# Edits to a minibinder against a DUF1311 domain-containing protein

The target is a DUF1311 domain-containing protein from Photobacterium.

Target sequence: MSKLLTNVTLATAFLVPVFFSYANAAEPAGNSIVVQSCVENQNLDEQGLIHCYQQAEMTAKDQVFNLSGQGEHYKTSINKRCQQLEVQLKSNTTLIKSEKAAKIAACYANGWSNARDEVLNEKY

Starting binder sequence: SLMDAMIKATIKILEGIIETLEKTLKELEKEHKKDPGDEEVQMQIAIVESQLRTTKKQVRQLYRAL

The predicted pose of the binder on its target:
């Protein structure tokens, strides 16, 4: 067994089992754990949910800009899609203003989470 | 949070391991070109490629957990 292979195998063996179990258990496809925990938080009112989504957006957006050079491209496409949703919601008569704001915030949070996943799949 | 700090630290460690594995793979591929019939080198390439694939998957999952 070569020295190079032995050294790398030892380092991997210490770290991988602990974090592998944690990381593998965590993730529905296409959404970050933060976006999912926003939905599942039993004590958030709608302003708290909007804030949670905005934090998720900020985190994923920061990751996209730090991991790739395509941040402005994703920003343009996400803004276009979520602004189309905003236009559609203006004519909706069943949702109140805060419910519409929550759906718009979710659009941005999911958009940046999906962009982050695309960048991660390309980079790693 | 404490969990986030642990995740970020683990990502940095795993990124360093990926860099080392990629360098190791380049060296093994050079040795493979010099002696393509060396079965020990062939086996080591397969092991490093498997470790790279697994470690990269873990980094992606950790970023999603933030």
């Amino acid at each position: 067994m070569s020295k190079l292979l032995t050294n790398v195998t030892l380092a991997t063996a210490f770290l991988v089992p602990v974090f592998f179990s944690y990381a593998n258990a965590a993730e529905p496809a296409g959404n970050s754990i933060v976006v999912q925990s926003c939905v599942e938080n039993q004590n958030l009112d709608e302003q708290g949910l909007i804030h949670c989504y905005q934090q998720a957006e900020m985190t994923a957006k920061d990751q996209v800009f730090n991991l790739s050079g395509q941040g402005e491209h994703y920003k343009t496409s996400i803004n276009k899609r979520c602004q189309q949703l905003e236009v559609q919601l203006k004519s909706n008569t069943t949702l109140i203003k805060s419910e519409k704001a929550a759906k718009i915030a979710a659009c941005y949070a999911n958009g940046w989470s999906n962009a982050r996943d695309e960048v991660l799949n390309e980079k790693y | 949070s404490l969990m986030d700090a642990m995740i970020k630290a683990t990502i940095k460690i795993l990124e360093g391991i990926i860099e080392t594995l990629e360098k190791t793979l380049k060296e093994l591929e050079k040795e493979h070109k010099k002696d393509p019939g060396d079965e020990e080198v062939q086996m080591q390439i397969a092991i490093v490629e498997s470790q790279l694939r697994t470690t990269k998957k873990q980094v992606r999952q950790l970023y999603r957990a933030l």

Every structure and binding outcome described here is computed, and none has been measured.

1. Taken together, the binder edits Ile47Thr and Gln61Phe are predicted to favor binding. Both lie in the binder's second helix. Ile47 rests against target Leu5, whereas Thr47 has no lasting partner. Gln61 only grazes target Ala23, Asn24 and Glu27, but Phe61 packs against target Tyr22 and Ala23, while binder Ile7 loses its contact with that tyrosine. An aromatic ring plausibly suits this nonpolar patch better than an amide, although the credit cannot be divided. Both edits enter the parent sequence, the best design so far.

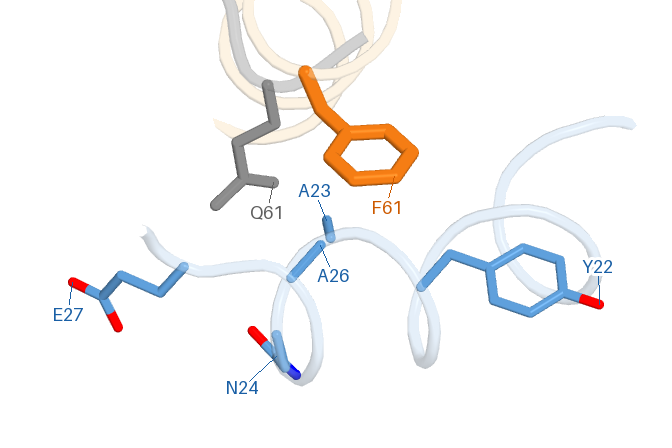
Gln61Phe is shown with target Tyr22, Ala23, Asn24 and Glu27, with the old side chain gray, the new one orange and target residues blue. Throughout, dashed lines are the polar contacts of just the one model drawn; only those that persist from model to model count as bonds in the text.

2. Versus the parent sequence, Lys56Ile with Arg60Leu is predicted to bind far worse. In the parent, both second-helix residues lie against target Tyr124, and Arg60 also contacts target Leu120 and hydrogen-bonds to the Tyr124 backbone. The variant cannot be placed reliably on the target, so its contacts are unknown. A leucine side chain cannot donate that hydrogen bond, which may contribute. Neither edit is kept.

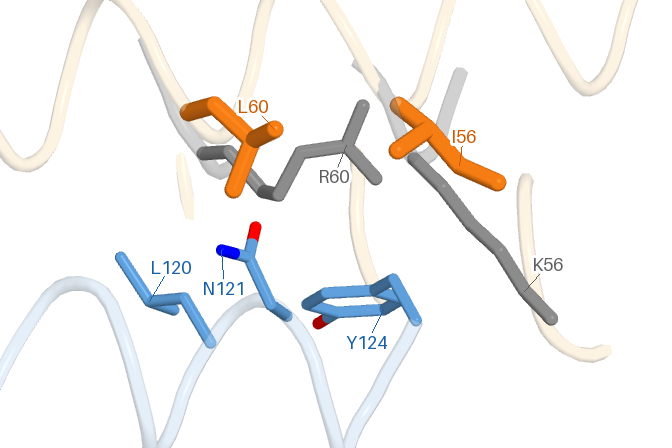
Arg60Leu and Lys56Ile are shown with target Leu120, Asn121 and Tyr124.

3. The variant with Leu14Lys and Arg60Asn shows greatly reduced predicted binding. No dependable model of the complex emerges. Lysine puts a charge where Leu14, in the first helix, meets the nonpolar target Leu15, and asparagine is probably too short to replace arginine against target Leu120 and Tyr124. Either edit could be responsible, and both are dropped.

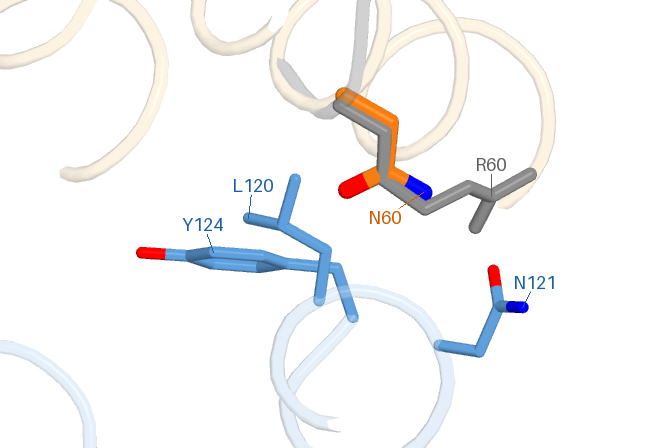
Arg60Asn is overlaid on the parent's pose, beside target Leu120, Asn121 and Tyr124.

4. If Ile17Val and Leu66Met are made, binding is expected to improve. In the first helix, Ile17 brushes target Ala11, Thr12 and Leu15, and the smaller valine brushes just the first two. At the binder's tail, leucine and methionine alike only skim target Thr59 and Gln63. Binder Ile13 gains packing against target Leu15, but these small shifts do not clearly explain the result. Both edits join the parent sequence.

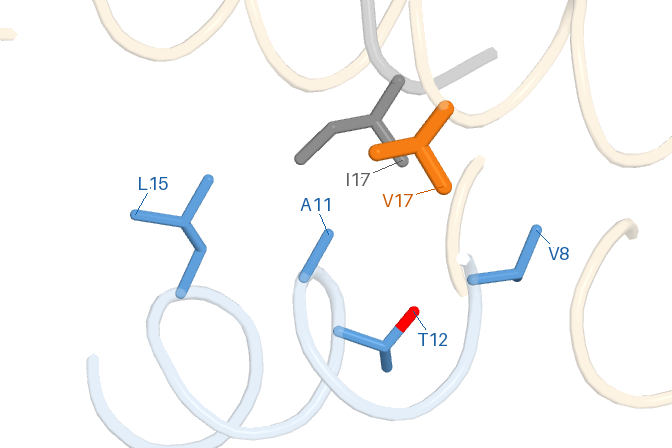
Ile17Val is shown with target Val8, Ala11, Thr12 and Leu15.

5. Predicted binding with Leu28Asp holds about level. Neither residue makes a persistent contact with the target from this first-helix position, which probably explains why exchanging a hydrocarbon for a charge matters so little. The parent sequence keeps Leu28.

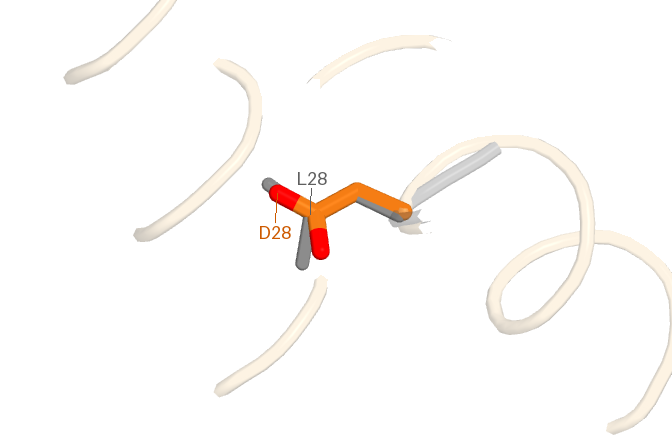
Leu28Asp is shown with the old binder overlaid on the new pose and no target residue near enough to draw.

6. Taken on its own, Lys34Ala appears binding-neutral in the prediction. This first-helix position has no stable contact with the target before or after the edit, so the lysine's charge seems dispensable for recognition. Binder Glu15 stops packing against target Tyr124, at no evident cost. The edit is not carried forward.

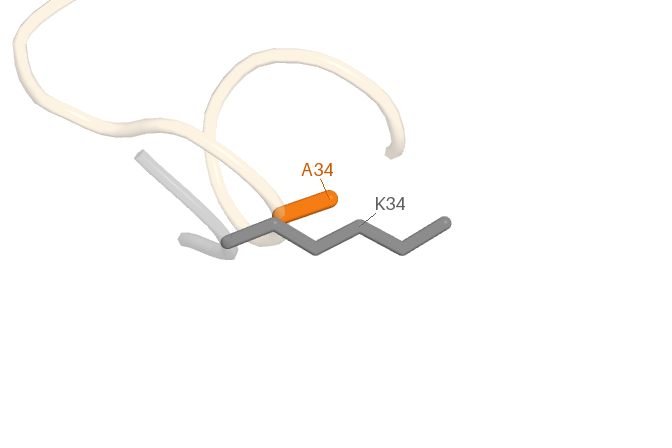
Lys34Ala is shown with no target residue close enough to draw.

7. Versus the parent sequence, Tyr63Lys is predicted to bind far worse. Binder Tyr63, near the end of the second helix, nestles among target Gln63, Leu67, Leu120 and Tyr124, and its backbone hydrogen-bonds to that glutamine. With lysine, no trustworthy bound arrangement is found. The likely reason is that a slender, charged chain cannot replace a broad ring in a largely nonpolar site. Tyr63 stays.

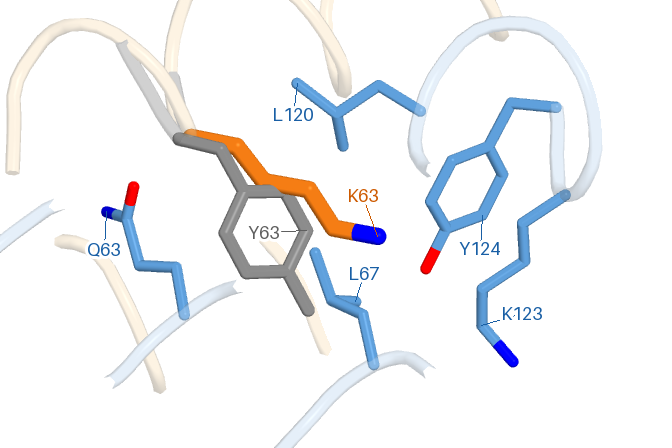
Tyr63Lys is overlaid on the parent's pose, among target Gln63, Leu67, Leu120, Lys123 and Tyr124.

8. The Arg64Val variant shows reduced predicted binding. Arg64, in the second helix, lies against target Arg116, while valine makes only glancing contact with target Pro28, Ile33, Arg116, Asp117 and Leu120. Binder Ile13, Glu15 and Gln58 also lose their packing against target Leu15, Tyr124 and Ala23, respectively. Arginine's reach and charge may both matter, since it forms a salt bridge with target Asp117 in the starting design. The edit is discarded.

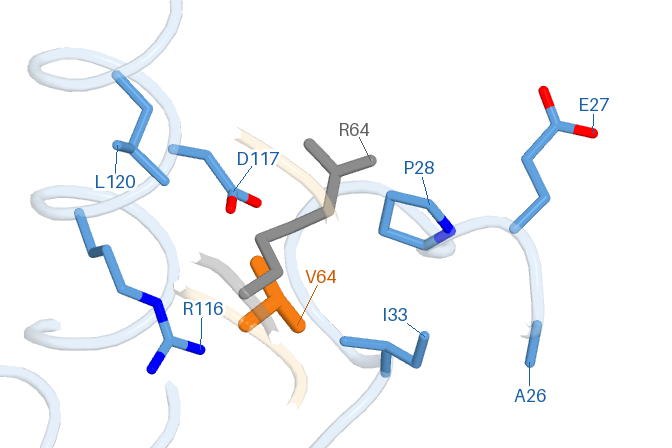
Arg64Val is shown with target Pro28, Ile33, Arg116, Asp117 and Leu120.

9. If Lys56Tyr is made, binding is expected to stay much the same. Tyrosine packs against target Tyr124 as lysine does, suggesting that this contact depends on side-chain surface more than on charge. Binder Arg64 gains contact with target Asp117, while binder Leu14, Glu15 and Gln58 lose packing against target Leu15, Tyr124 and Ala23, respectively. The parent sequence retains Lys56.

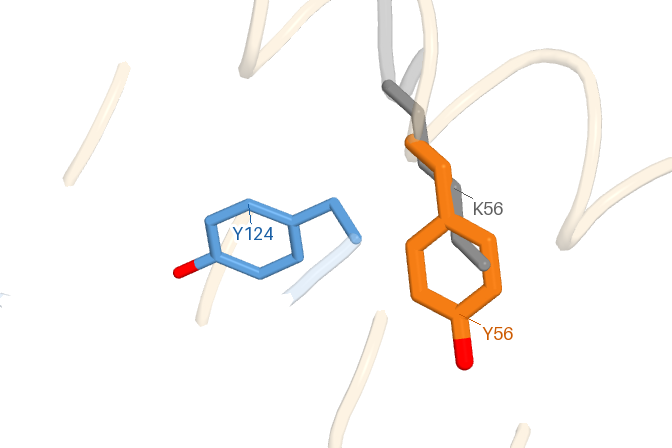
Lys56Tyr is shown beside target Tyr124.

10. Modelled binding with Thr10Phe and Arg64Trp worsens sharply. In the first helix, Phe10 meets target Phe19 just as threonine does. Trp64 keeps the contact with target Arg116, adds target Pro28 and Leu120, and hydrogen-bonds to target Asp117. Elsewhere, binder Thr54 gains target Val16, but binder Ile13 and Leu14 lose target Leu15, and binder Gln58 loses target Ala23. The bulky rings may disturb the wider fit, or the missing charge may matter, but the local contacts alone do not explain the drop. Neither edit is kept.

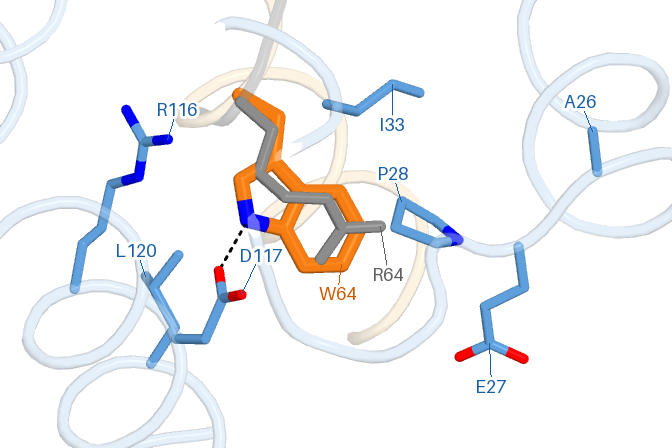
Arg64Trp is shown with target Pro28, Ile33, Arg116, Asp117 and Leu120.

11. Taken together, Arg64Pro and Met66Leu are predicted to disfavor binding strongly. Pro64 still contacts target Arg116, and Leu66 grazes target Gln63, while binder Leu14 and Gln58 lose their packing against target Leu15 and Ala23. Leucine at position 66 is tolerated in earlier parent sequences, so proline is the likelier cause, though it is not tested alone. It removes the positive charge and lacks the backbone amide hydrogen that helps hold a helix together. The parent sequence is unchanged.

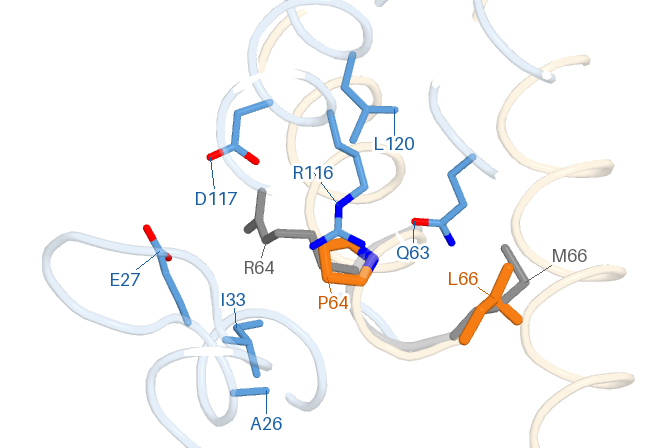
Arg64Pro and Met66Leu are shown with target Ile33, Gln63, Arg116, Asp117 and Leu120.

12. Versus the parent sequence, Lys56Arg is predicted to bind about equally well. Arginine preserves the contact with target Tyr124, although binder Ile18 loses its packing against that ring and binder Leu14 loses target Leu15. As with tyrosine in round 9, another large side chain seems able to do the lysine's job. The edit is not adopted.

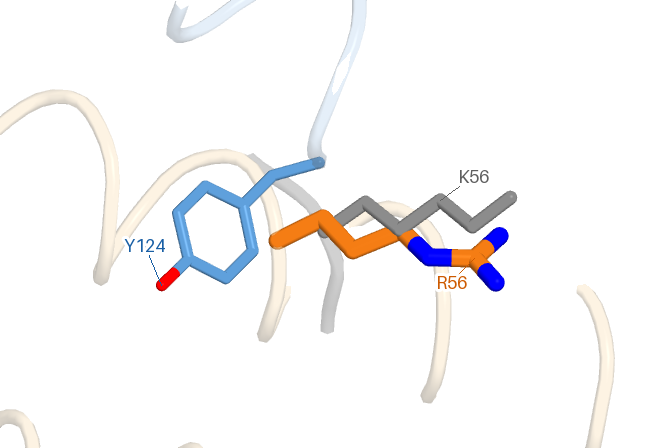
Lys56Arg is shown beside target Tyr124.

13. The Gln58Glu variant shows essentially unchanged predicted binding. Gln58, in the second helix, hydrogen-bonds to the backbone of target Val16 and rests against target Ala23. Glutamate has a similar shape and keeps the packing, but it lacks the amide donor and loses the bond. Binder Arg64 meanwhile gains contact with target Asp117. The hydrogen bond is presumably either worth little or compensated. Gln58 remains.

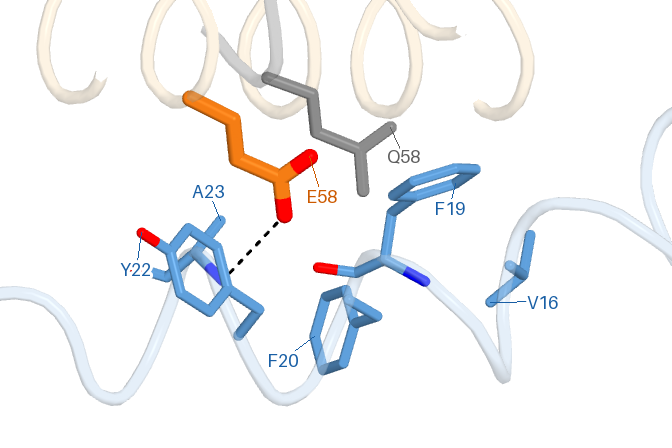
Gln58Glu is shown with target Val16, Phe19, Phe20, Tyr22 and Ala23.

14. If Glu15Asp is made, binding is expected to improve. Both acids, projecting from the first helix, hydrogen-bond to target Tyr124 and pack against it, so the contacts do not reveal the difference. Aspartate is shorter by one methylene group and may give up less freedom in making the same interaction. Asp15 enters the parent sequence.

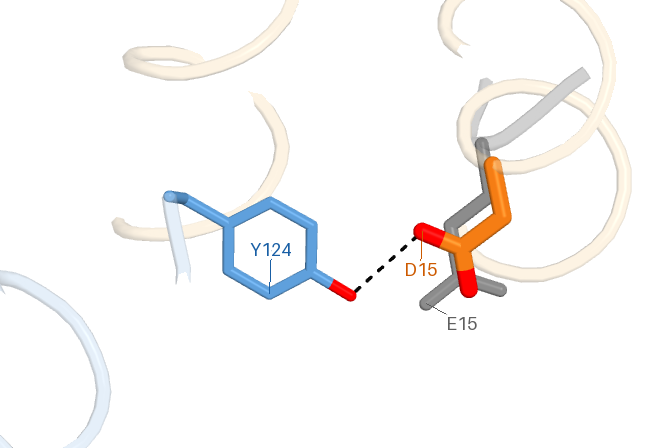
Glu15Asp is shown beside target Tyr124.

15. Predicted binding with Phe61Gln and Tyr63His worsens greatly. In the parent, Phe61 covers target Tyr22, Ala23 and Ile33, and Tyr63 occupies the site formed by target Gln63, Leu67, Leu120 and Tyr124. The variant's position on the target is too uncertain to assign contacts. Replacing both large rings with smaller, more polar groups probably removes much nonpolar packing, though their shares are unknown. Both edits are dropped.

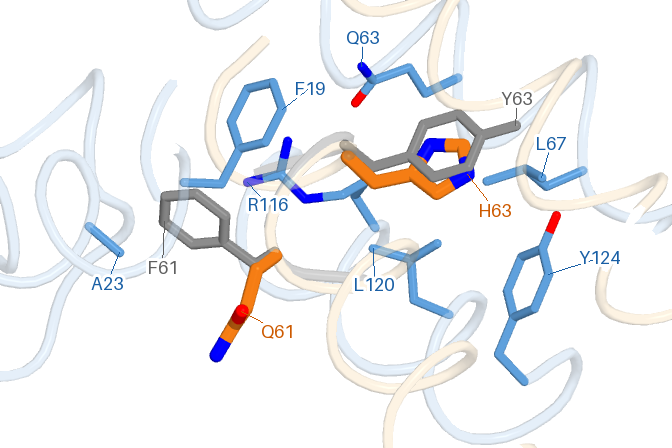
Phe61Gln and Tyr63His are overlaid on the parent's pose, with target Phe19, Ala23, Gln63, Leu67, Leu120 and Tyr124.

16. Taken together, Asp15Glu and Phe61Gln are predicted to disfavor binding. Glu15 keeps the hydrogen bond to target Tyr124 but no longer packs against it. Gln61 retains target Ala23 and hydrogen-bonds to target Asn24, while giving up target Tyr22 and Ile33. Binder Leu28 gains target Met1, and binder Arg64 loses target Arg116. Round 14 already favors aspartate at position 15, so the loss cannot be assigned specifically to the missing ring. Neither edit is kept.

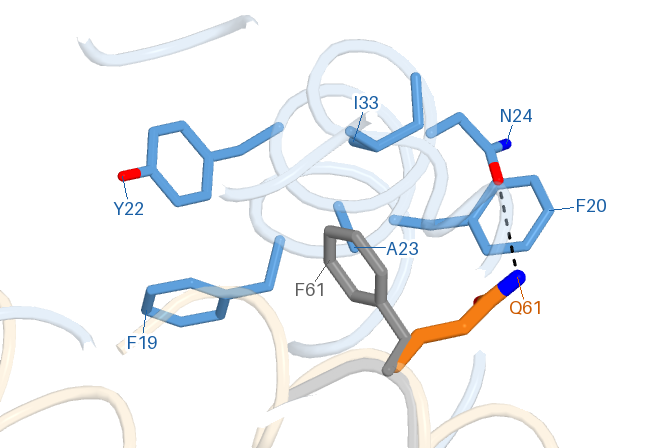
Phe61Gln is shown with target Phe19, Phe20, Tyr22, Ala23, Asn24 and Ile33.

The best design is the one from round 14, carrying Glu15Asp, Ile17Val, Ile47Thr, Gln61Phe and Leu66Met. It is predicted to bind far better than the starting design, and its interface is modelled with confidence.

Final binder sequence: SLMDAMIKATIKILDGVIETLEKTLKELEKEHKKDPGDEEVQMQIATVESQLRTTKKQVRFLYRAM

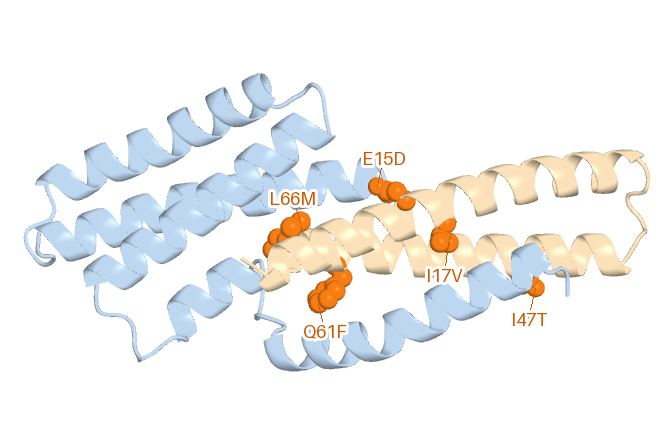
The final complex is shown with the target pale blue, the binder pale orange and the side chains that differ from the start as orange spheres.

The predictions favor a binder that surrounds target Tyr124 and covers the neighboring Leu120. Binder Tyr63 supplies a large aromatic ring and Arg60 a long hydrogen-bond donor, supported by nonpolar Ile18 and Val59. The evidence for Tyr63 includes a single edit, whereas Arg60 is replaced only in pairs. At binder position 15 the shorter acid is preferred, and at position 64 arginine fares best of the residues tried, beside target Arg116 and Asp117.

The favored design also sets Phe61 against target Tyr22, Ala23 and Ile33, although its benefit is never isolated, nor is that of binder Val17, Thr47 or Met66. Binder Thr10 and Gln58 meet target Phe19, binder Leu21 meets target Val8, and binder Gln51 hydrogen-bonds to target Thr9. Binder position 56 accepts lysine, arginine or tyrosine, position 58 accepts glutamine or glutamate, and the edits at 28 and 34 make little difference.

The predictions argue against lysine at binder position 63 and valine at 64. With the less certain evidence of paired edits, they also argue against shortening Arg60, placing a charge at 14, putting tryptophan or proline at 64, or exchanging the rings at both 61 and 63 for smaller polar groups.